# Design review: a nanobody against a *Nippostrongylus brasiliensis* Apple domain-containing protein

Target sequence: MRKAQRYLVGFEERTMNGTDLNGCFQGCLQATAFYCASVNYSDKKKLCTLNGGNLHLNDVQLQPSKMFDYYENQCNLDQNSRKGTVE

Starting nanobody (VHH): QVQLQESGGGLVQPGGSLRLSCAASGSISGLDTMGWYRQAPGKQRELVAAILSDGTEFYADSVKGRFTISRDNAKNTVYLQMNSLKPEDTAVYYCTAFNEDRLRAYWGQGTQVTVSS

Computed backbone of the complex, before any changes:
């Protein structure tokens, strides 16, 4: 799921510089130190933040952003997924 | 460090209007997005409207056509004109701002808007 011009604040676990969008997604899918639930990505900045949360959590701050788009990791939509229970 | 100061909330009858204001001060370099969230009792905080420094506007579907956001970049102030108010608009309205360089969001203290007969 994509939310254009949005930035999820407060859940950043890793930041990757010099990354295209595919590299941002691969970083999220391959993360082992935390469960990567979503990313913020800016093509202008070539900047990817990997989030340990998504927009479905309490107190979510999905801010409108000039430079970033928000992408949710779709692998955690399966009811048998390990979201929130295996980190 | 950014301070956001809200004003303009209050009690109004259905169909009425209110205008909210929020002024930003402090370390405002890189501050771009300004806007409004609201939270009704027992509900999650939701985006109402936001405006970028280039004039790009965002609205929740529930307020489109009734609310208008605007900003004065020289005063670092955002405004929300709320028309045709309904009881379901009753909430605490929070001013917010987002710094694109620091990747930080800032929040005001909230102002109560109550729409009731």
């Amino acid at each position: 799921m994509r939310k254009a011009q949005r930035y999820l604040v407060g859940f950043e676990e890793r930041t990757m510089n010099g990354t295209d969008l595919n590299g941002c997604f691969q970083g999220c899918l391959q993360a082992t130190a935390f469960y990567c639930a979503s990313v913020n990505y800016s093509d202008k900045k070539k900047l990817c933040t990997l989030n340990g949360g998504n927009l479905h959590l309490n107190d979510v701050q999905l801010q409108p952003s000039k430079m970033f788009d928000y992408y949710e990791n779709q692998c955690n939509l399966d009811q048998n997924s390990r979201k929130g229970t295996v980190e | 460090q950014v301070q956001l100061q809200e004003s303009g909330g209050g009690l109004v009858q259905p169909g009425g209007s209110l205008r909210l204001s929020c002024a930003a001060s402090g370390s405002i370099s890189g501050l771009d997005t300004m806007g409004w969230y609201r939270q009704a009792p027992g509900k999650q905080r939701e985006l109402v409207a936001a405006i970028l420094s280039d004039g790009t506007e965002f609205y929740a579907d529930s307020v489109k056509g009734r609310f208008t956001i605007s900003r004065d970049n020289a005063k670092n102030t955002v405004y929300l004109q709320m028309n045709s108010l309904k009881p379901e608009d009753t909430a605490v309205y929070y001013c917010t701002a987002f710094n694109e360089d620091r990747l930080r969001a800032y929040w005001g203290q909230g102002t109560q808007v109550t729409v009731s007969s």

The site on this Apple domain-containing protein centres on target residues N58 to F68, which run from a loop through a short strand (L62 to P64) into another loop. Target Q5, R6, Y7 and V9 lie alongside. Numbering is sequential along each chain and follows no antibody scheme.

At the start, the binder's CDR3 covers target Y7, V9, Q63 and the S65–F68 loop. CDR1 and CDR2 sit around target P64 and K66, while framework residues meet the stretch from target N58 to P64. All structures and binding effects described here are computed, not measured.

## The Y7 patch and the P64 strand

Step 1 makes the swaps F58→Y in CDR2 and F98→W and L103→F in CDR3, which together are expected to lower affinity sharply. Originally, binder F58 rests against target Q5, R6 and P64, F98 against target Y7, V9, Q63 and S65, and L103 against target Y7 and F68. The variant has no reliably modelled pose. Tryptophan may be too bulky for the space at 98, but its effect is not isolated. The starting sequence remains the working design.

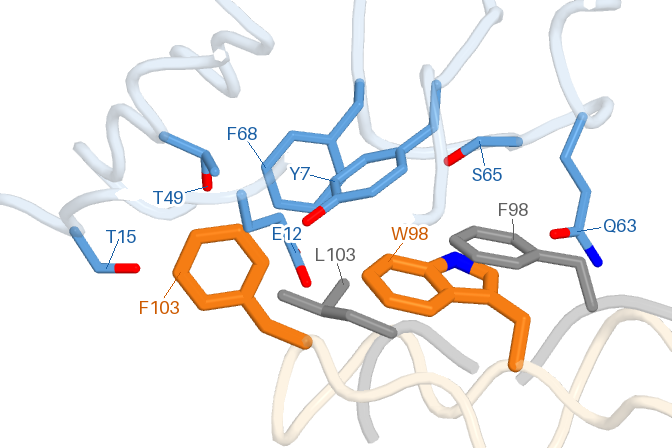
F98→W and L103→F, with old side chains in gray, new ones in orange, and target residues including Y7, Q63, S65 and F68 in blue. In every panel, a dashed line is a polar contact in that particular model; the description keeps to bonds found in a majority of the models.

In step 2, with S53→R and D54→G in CDR2 and L103→Y in CDR3, the modelled binder appears to bind much less tightly. Binder S53 and D54 only graze target K66, while L103 lies on target Y7 and F68. The new contacts cannot be assigned with confidence. Adding a positive charge and removing a negative one beside a lysine could be unfavorable, as could burying a tyrosine hydroxyl. None of the swaps is kept.

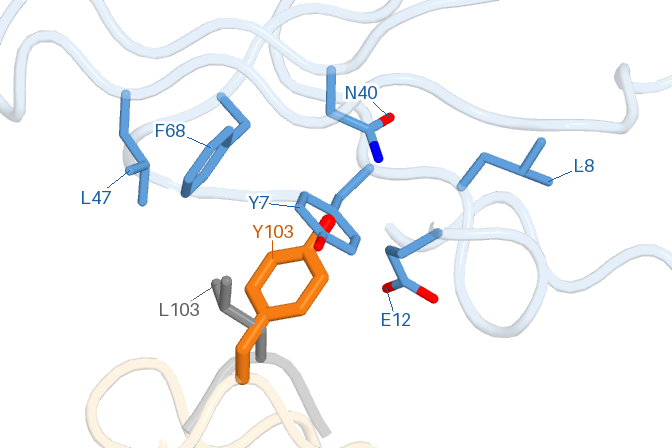
L103→Y laid onto the earlier design's pose, near target Y7, E12, L47 and F68.

Following T33→I in CDR1, A50→L in CDR2 and T96→S in CDR3, the step 3 complex shows severely impaired predicted binding. Beforehand, binder T33 and A50 both touch target P64, T33 hydrogen-bonds to its backbone, and T96 hydrogen-bonds to target Q63. No dependable pose emerges afterwards. Larger side chains at 33 and 50 plausibly crowd the proline, though the serine may contribute. The working design stands.

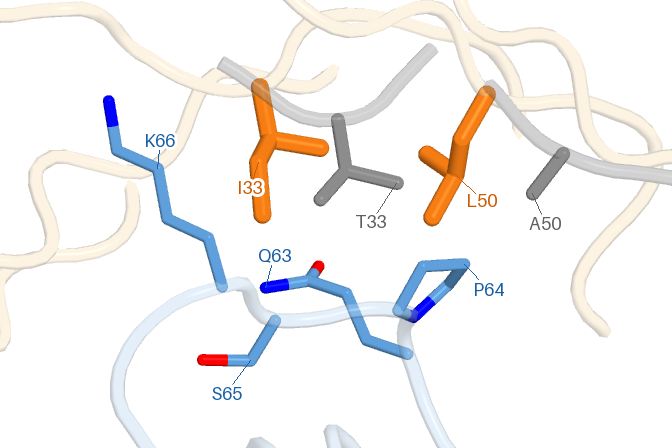
T33→I and A50→L beside target Q63, P64, S65 and K66.

Step 4 compares F58→Y, L103→F and the CDR3 swap A105→L with the working design, and the computed outcome is positive for binding. Binder Y58 stays against target R6 and P64 and now hydrogen-bonds to target Q5. F103 extends beyond target Y7 and F68 to target L47, and L105 reaches target Q61 as well as V9 and Q63.

In the binder's framework, Y37 gains a hydrogen bond to target Q63, Q44 bonds to the backbone of target D59, and R45 forms a salt bridge with that aspartate. Meanwhile, binder T33 loses its hold on target P64, and T96 its bond to target Q63. Fuller packing probably helps, but the credit belongs to the set, which enters the working design. Since step 1 shares two of these swaps, its loss points to W98, the absence of L105, or both.

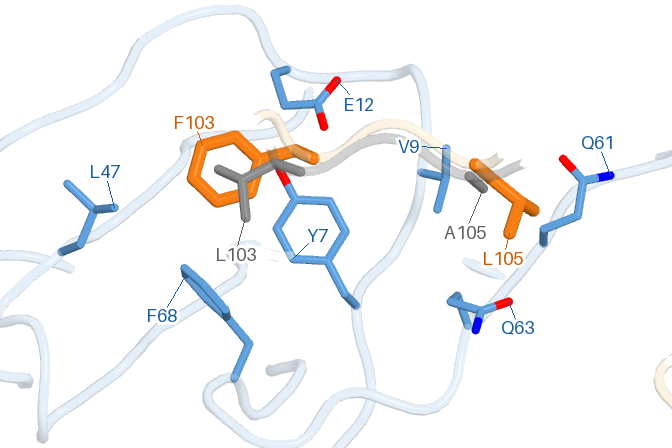
L103→F and A105→L among target Y7, V9, L47, Q61, Q63 and F68.

## The S65–F68 loop and its surroundings

Step 5 combines A50→M in CDR2 with E100→Q and D101→W in CDR3, and its predicted effect is to reduce binding greatly. In the working design, binder A50 touches target P64, E100 hydrogen-bonds to target S65 and the K66 backbone, and D101 forms a salt bridge with target K45. The variant cannot be placed with confidence. It removes two negative charges near target lysines and adds bulk by the proline, and either could be responsible. It is set aside.

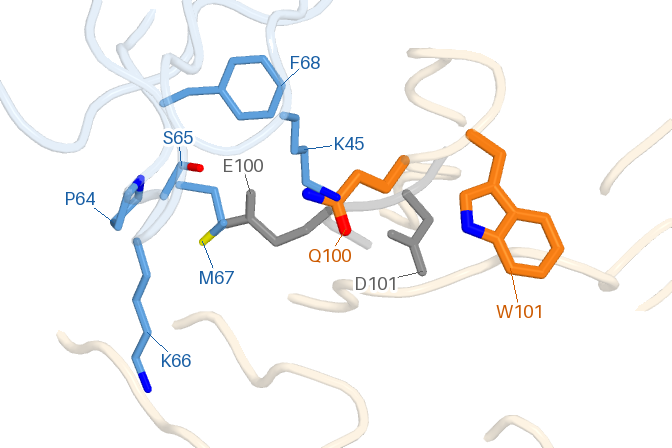
E100→Q and D101→W beside target K45 and the P64–F68 stretch.

Step 6, E57→T in CDR2, is expected to leave affinity essentially intact. Neither side chain makes a lasting contact with the target, which fits the indifference to size and charge. Binder T33 regains its hydrogen bond to the target P64 backbone without evident benefit, and the swap is not carried forward.

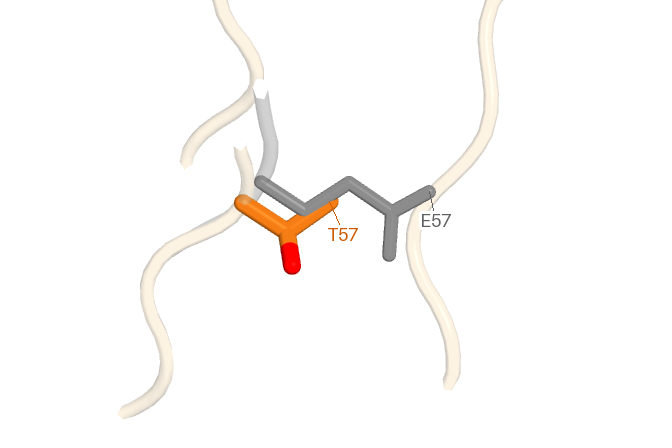
E57→T, with no target residue close enough to be drawn.

With F98→E, E100→R and F103→R, all in CDR3, the step 7 binder is predicted to bind far less tightly. The swaps remove the ring at 98 from target Y7 and Q63, remove the ring at 103 from target Y7, L47 and F68, and reverse the charge facing target S65 and K66. There is no trustworthy new pose, but charged groups are costly to bury and would be unlikely to suit the nonpolar patch. The working design is unchanged.

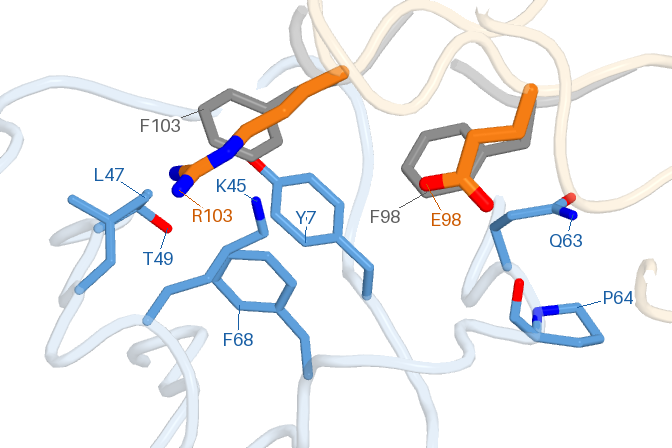
F103→R and F98→E laid onto the earlier design's pose, near target Y7, K45, L47, Q63 and F68.

Following L31→F in CDR1, the step 8 complex shows greatly impaired computed binding. Neither leucine nor phenylalanine touches the target steadily, so the contacts do not explain the loss. The ring might alter the shape of CDR1, but that is conjecture. L31 stays.

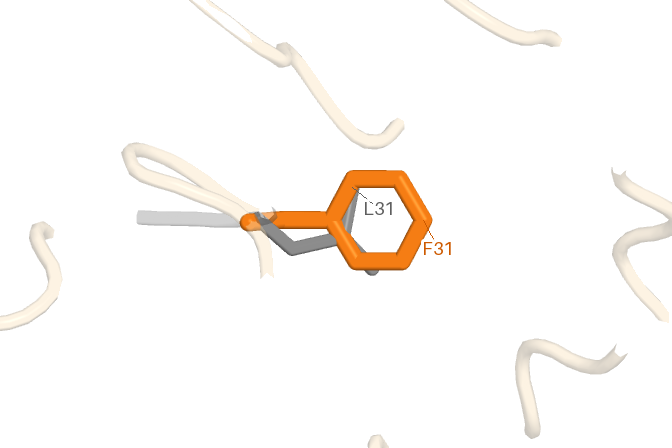
L31→F, with no target residue within drawing distance.

Step 9 sets D32→Q, also in CDR1, against the working design, and the computed outcome is negative for binding. Binder D32 lies against target K66, whereas Q32 finds no steady partner. Binder D54 picks up a salt bridge to that lysine, and F98 and E100 gain contact with target V9 and M67, respectively. However, Y58 loses its bond to target Q5, E100 its bond to the target K66 backbone, and L105 its contact with target Q63. The aspartate may help seat the neighboring loops, and it is retained.

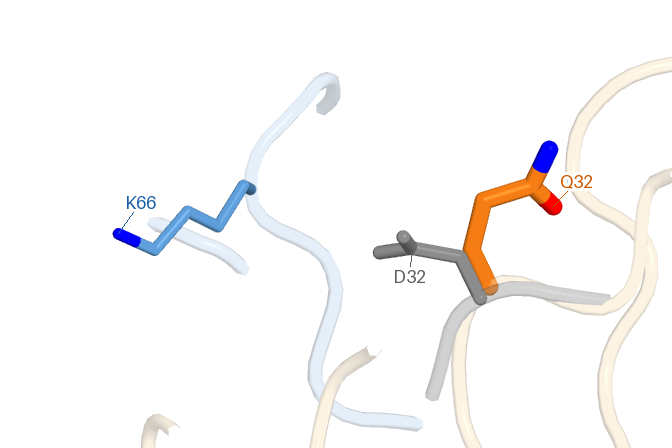
D32→Q next to target K66.

## The Q5–Y7 segment and the adjoining loop

In step 10, the modelled effect of Y58→F, F98→L and F103→I is to reduce binding steeply. Binder position 58 gives up its hydroxyl beside target Q5, while 98 and 103 trade their rings against target Y7 for smaller, branched side chains. The resulting pose is uncertain. Aliphatic groups may cover this aromatic surface less well, though the swaps cannot be judged separately. All are dropped.

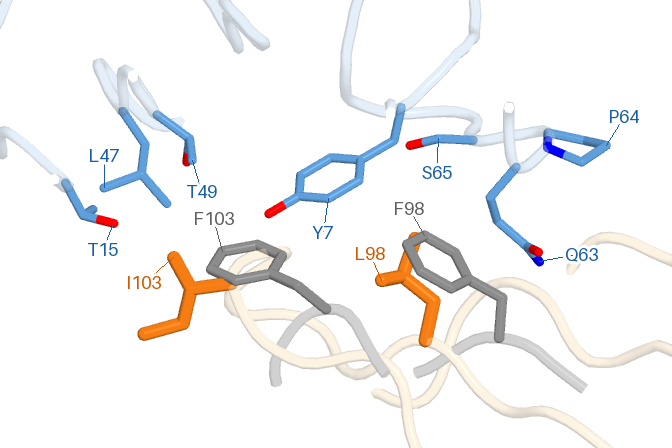
F103→I and F98→L among target Y7, T15, L47, T49 and Q63.

Step 11, Y58→S alone in CDR2, is expected to lower affinity. Serine can hydrogen-bond to target R6, but it forfeits the tyrosine's bond to target Q5 and its packing against R6 and P64. The salt bridge from binder R45 to target D59 also goes, as does the contact of L105 with target Q61. New packing by binder T33, F98 and E100 apparently does not compensate. The ring seems to matter beyond simply carrying a hydroxyl, and Y58 remains.

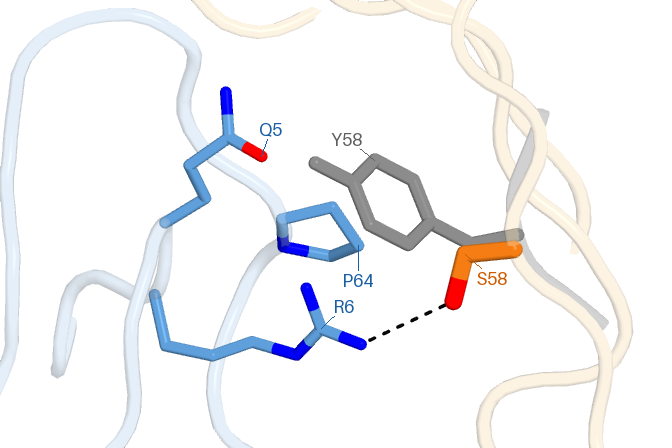
Y58→S beside target Q5, R6 and P64.

With E100→H in CDR3, the modelled step 12 binder appears to bind much less tightly. Glutamate hydrogen-bonds to target S65 and the K66 backbone, while histidine yields no convincing pose. A mostly neutral ring probably cannot reproduce the reach and hydrogen-bond acceptance of the carboxylate. The working design keeps E100.

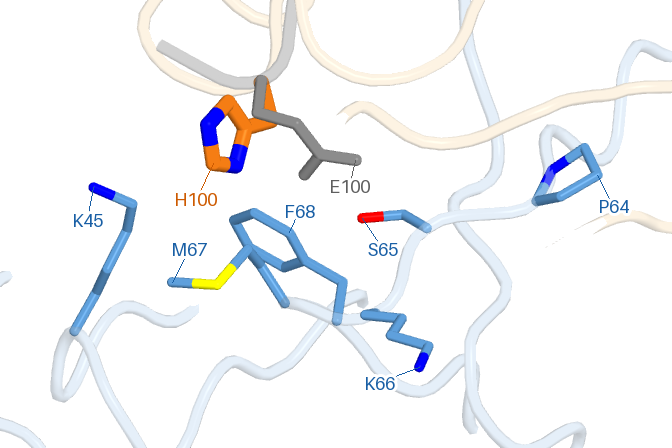
E100→H beside target K45 and residues P64 to F68.

Following F103→N in CDR3, the step 13 complex shows impaired predicted binding. Asparagine still touches target Y7 and F68 but no longer reaches target L47. Binder D101 also loses its salt bridge to target K45, although E100 gains a backbone hydrogen bond to that lysine and contact with target M67. A small polar amide is likely a poorer cover for this hydrophobic patch, and F103 stays.

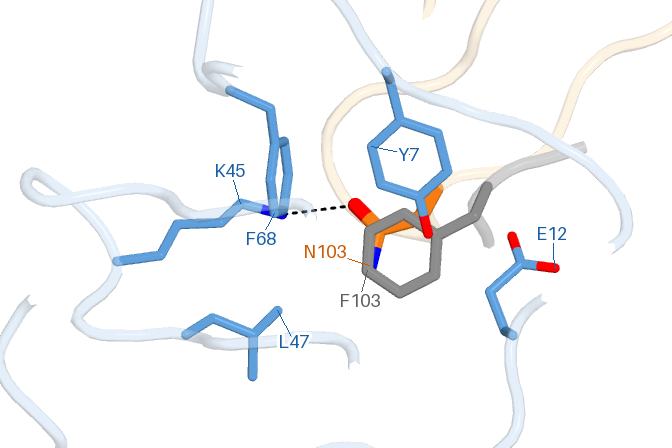
F103→N among target Y7, E12, K45, L47 and F68.

Step 14 tests E100→Q alone against the working design, with a strongly negative computed outcome for binding. Glutamine has nearly the shape of glutamate, yet the pose that bonds this position to target S65 and K66 gives way to no reliable alternative. Together with the histidine result, this suggests that the loop needs the carboxylate's charge or its paired acceptor oxygens. The swap is rejected. It could also account for step 5 by itself, which leaves M50 and W101 unjudged.

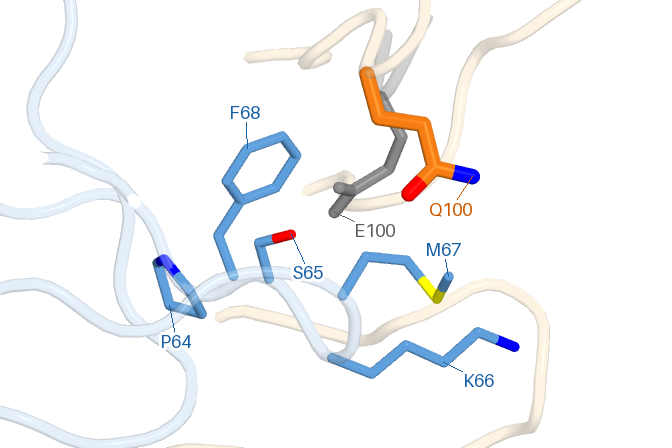
E100→Q against target P64, S65, K66, M67 and F68.

## CDR1 and the surface around Q63

What T33→A in CDR1 does in step 15 is improve predicted binding by a large margin. In the working design, threonine only brushes target Q63, P64 and S65, and alanine likewise just skims Q63 and P64. The gains lie elsewhere: binder L52 settles onto target P64, D54 meets target K66, and E100 adds a hydrogen bond to the target M67 backbone. Trimming a branched side chain whose hydroxyl has no steady target partner may let the surrounding loops sit closer. A33 joins the working design.

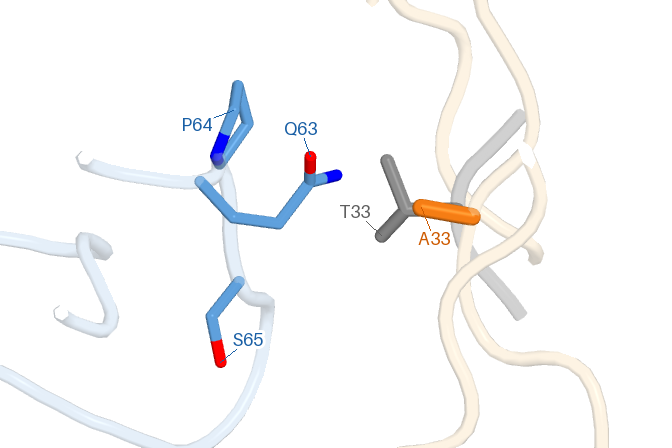
T33→A beside target Q63, P64 and S65.

Step 16, G30→S in CDR1, is expected to leave affinity about where it is. Neither residue engages the target consistently, and the position seems to have room for a small side chain. The working design retains glycine.

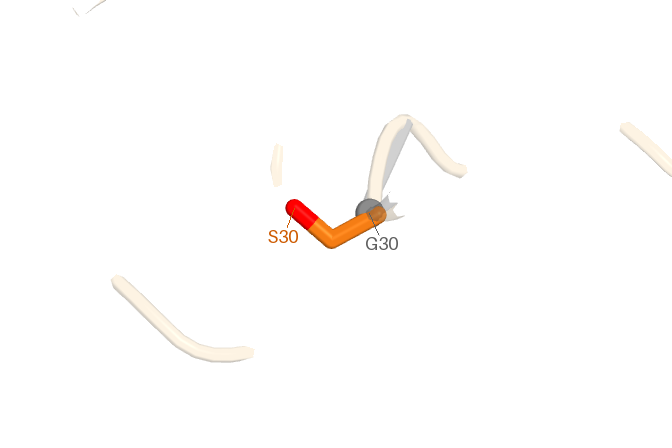
G30→S, with no target residue near enough to show.

With A33→I in CDR1 and F103→L and L105→H in CDR3, the step 17 binder is predicted to bind far less tightly. Binder I33 now presses on target S65, and L103 touches the same target residues that F103 does in the working design: Y7, T15, L47, T49 and F68. H105 keeps target V9 and hydrogen-bonds to Q63, but leaves Q61.

Binder D54 gains a salt bridge to target K66, while Y37 loses its bond to target Q63, R45 its salt bridge to target D59, and L52 its contact with target P64. Renewed bulk at 33 may undo the closer seating, which would fit steps 3 and 15, but the other swaps could share the blame. None is adopted.

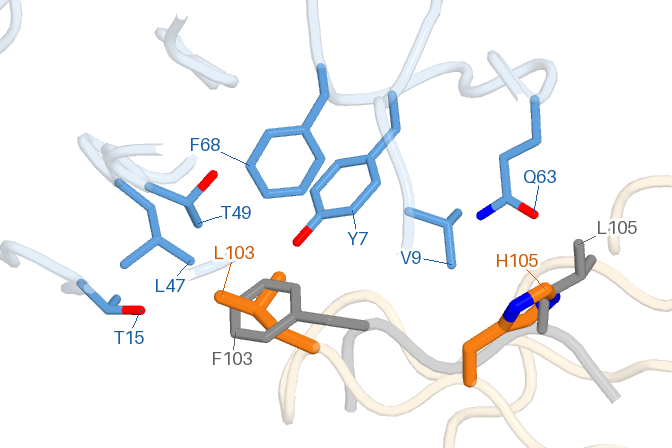
F103→L and L105→H among target Y7, V9, T15, L47, T49, Q63 and F68.

## The whole interface

The best design comes from step 15. It carries T33→A, F58→Y, L103→F and A105→L, has a confidently modelled interface, and is predicted to bind far better than the start.

Final sequence: QVQLQESGGGLVQPGGSLRLSCAASGSISGLDAMGWYRQAPGKQRELVAAILSDGTEYYADSVKGRFTISRDNAKNTVYLQMNSLKPEDTAVYYCTAFNEDRFRLYWGQGTQVTVSS

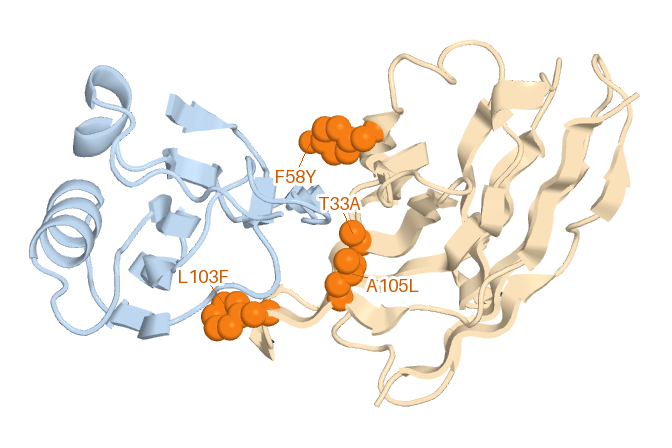
The whole final complex, with the target in pale blue, the binder in pale orange, and side chains that differ from the start as orange spheres.

The predictions favor glutamate at binder position 100, bonded to target S65 and the backbone of K66 and M67. They favor a large hydrophobic side chain at 103, with phenylalanine on the target's Y7, L47 and F68 patch, and tyrosine at 58 against target Q5, R6 and P64. Binder F98 and L105 complete the packing around target Y7, V9 and Q63, although neither is tested alone. The modelled interface also includes binder D101 paired with target K45, and the unvaried framework residues Y37, Q44, R45, L47 and W107 along target N58 to P64.

Near target P64, the predictions favor small binder residues: alanine at 33 and, less certainly, at 50. They also favor keeping L31 and D32, while the swaps tried at 30 and 57 make little difference. The changes they most directly warn against are removing the carboxylate at 100, putting phenylalanine at 31, and replacing the rings at 58 or 103 with small polar side chains.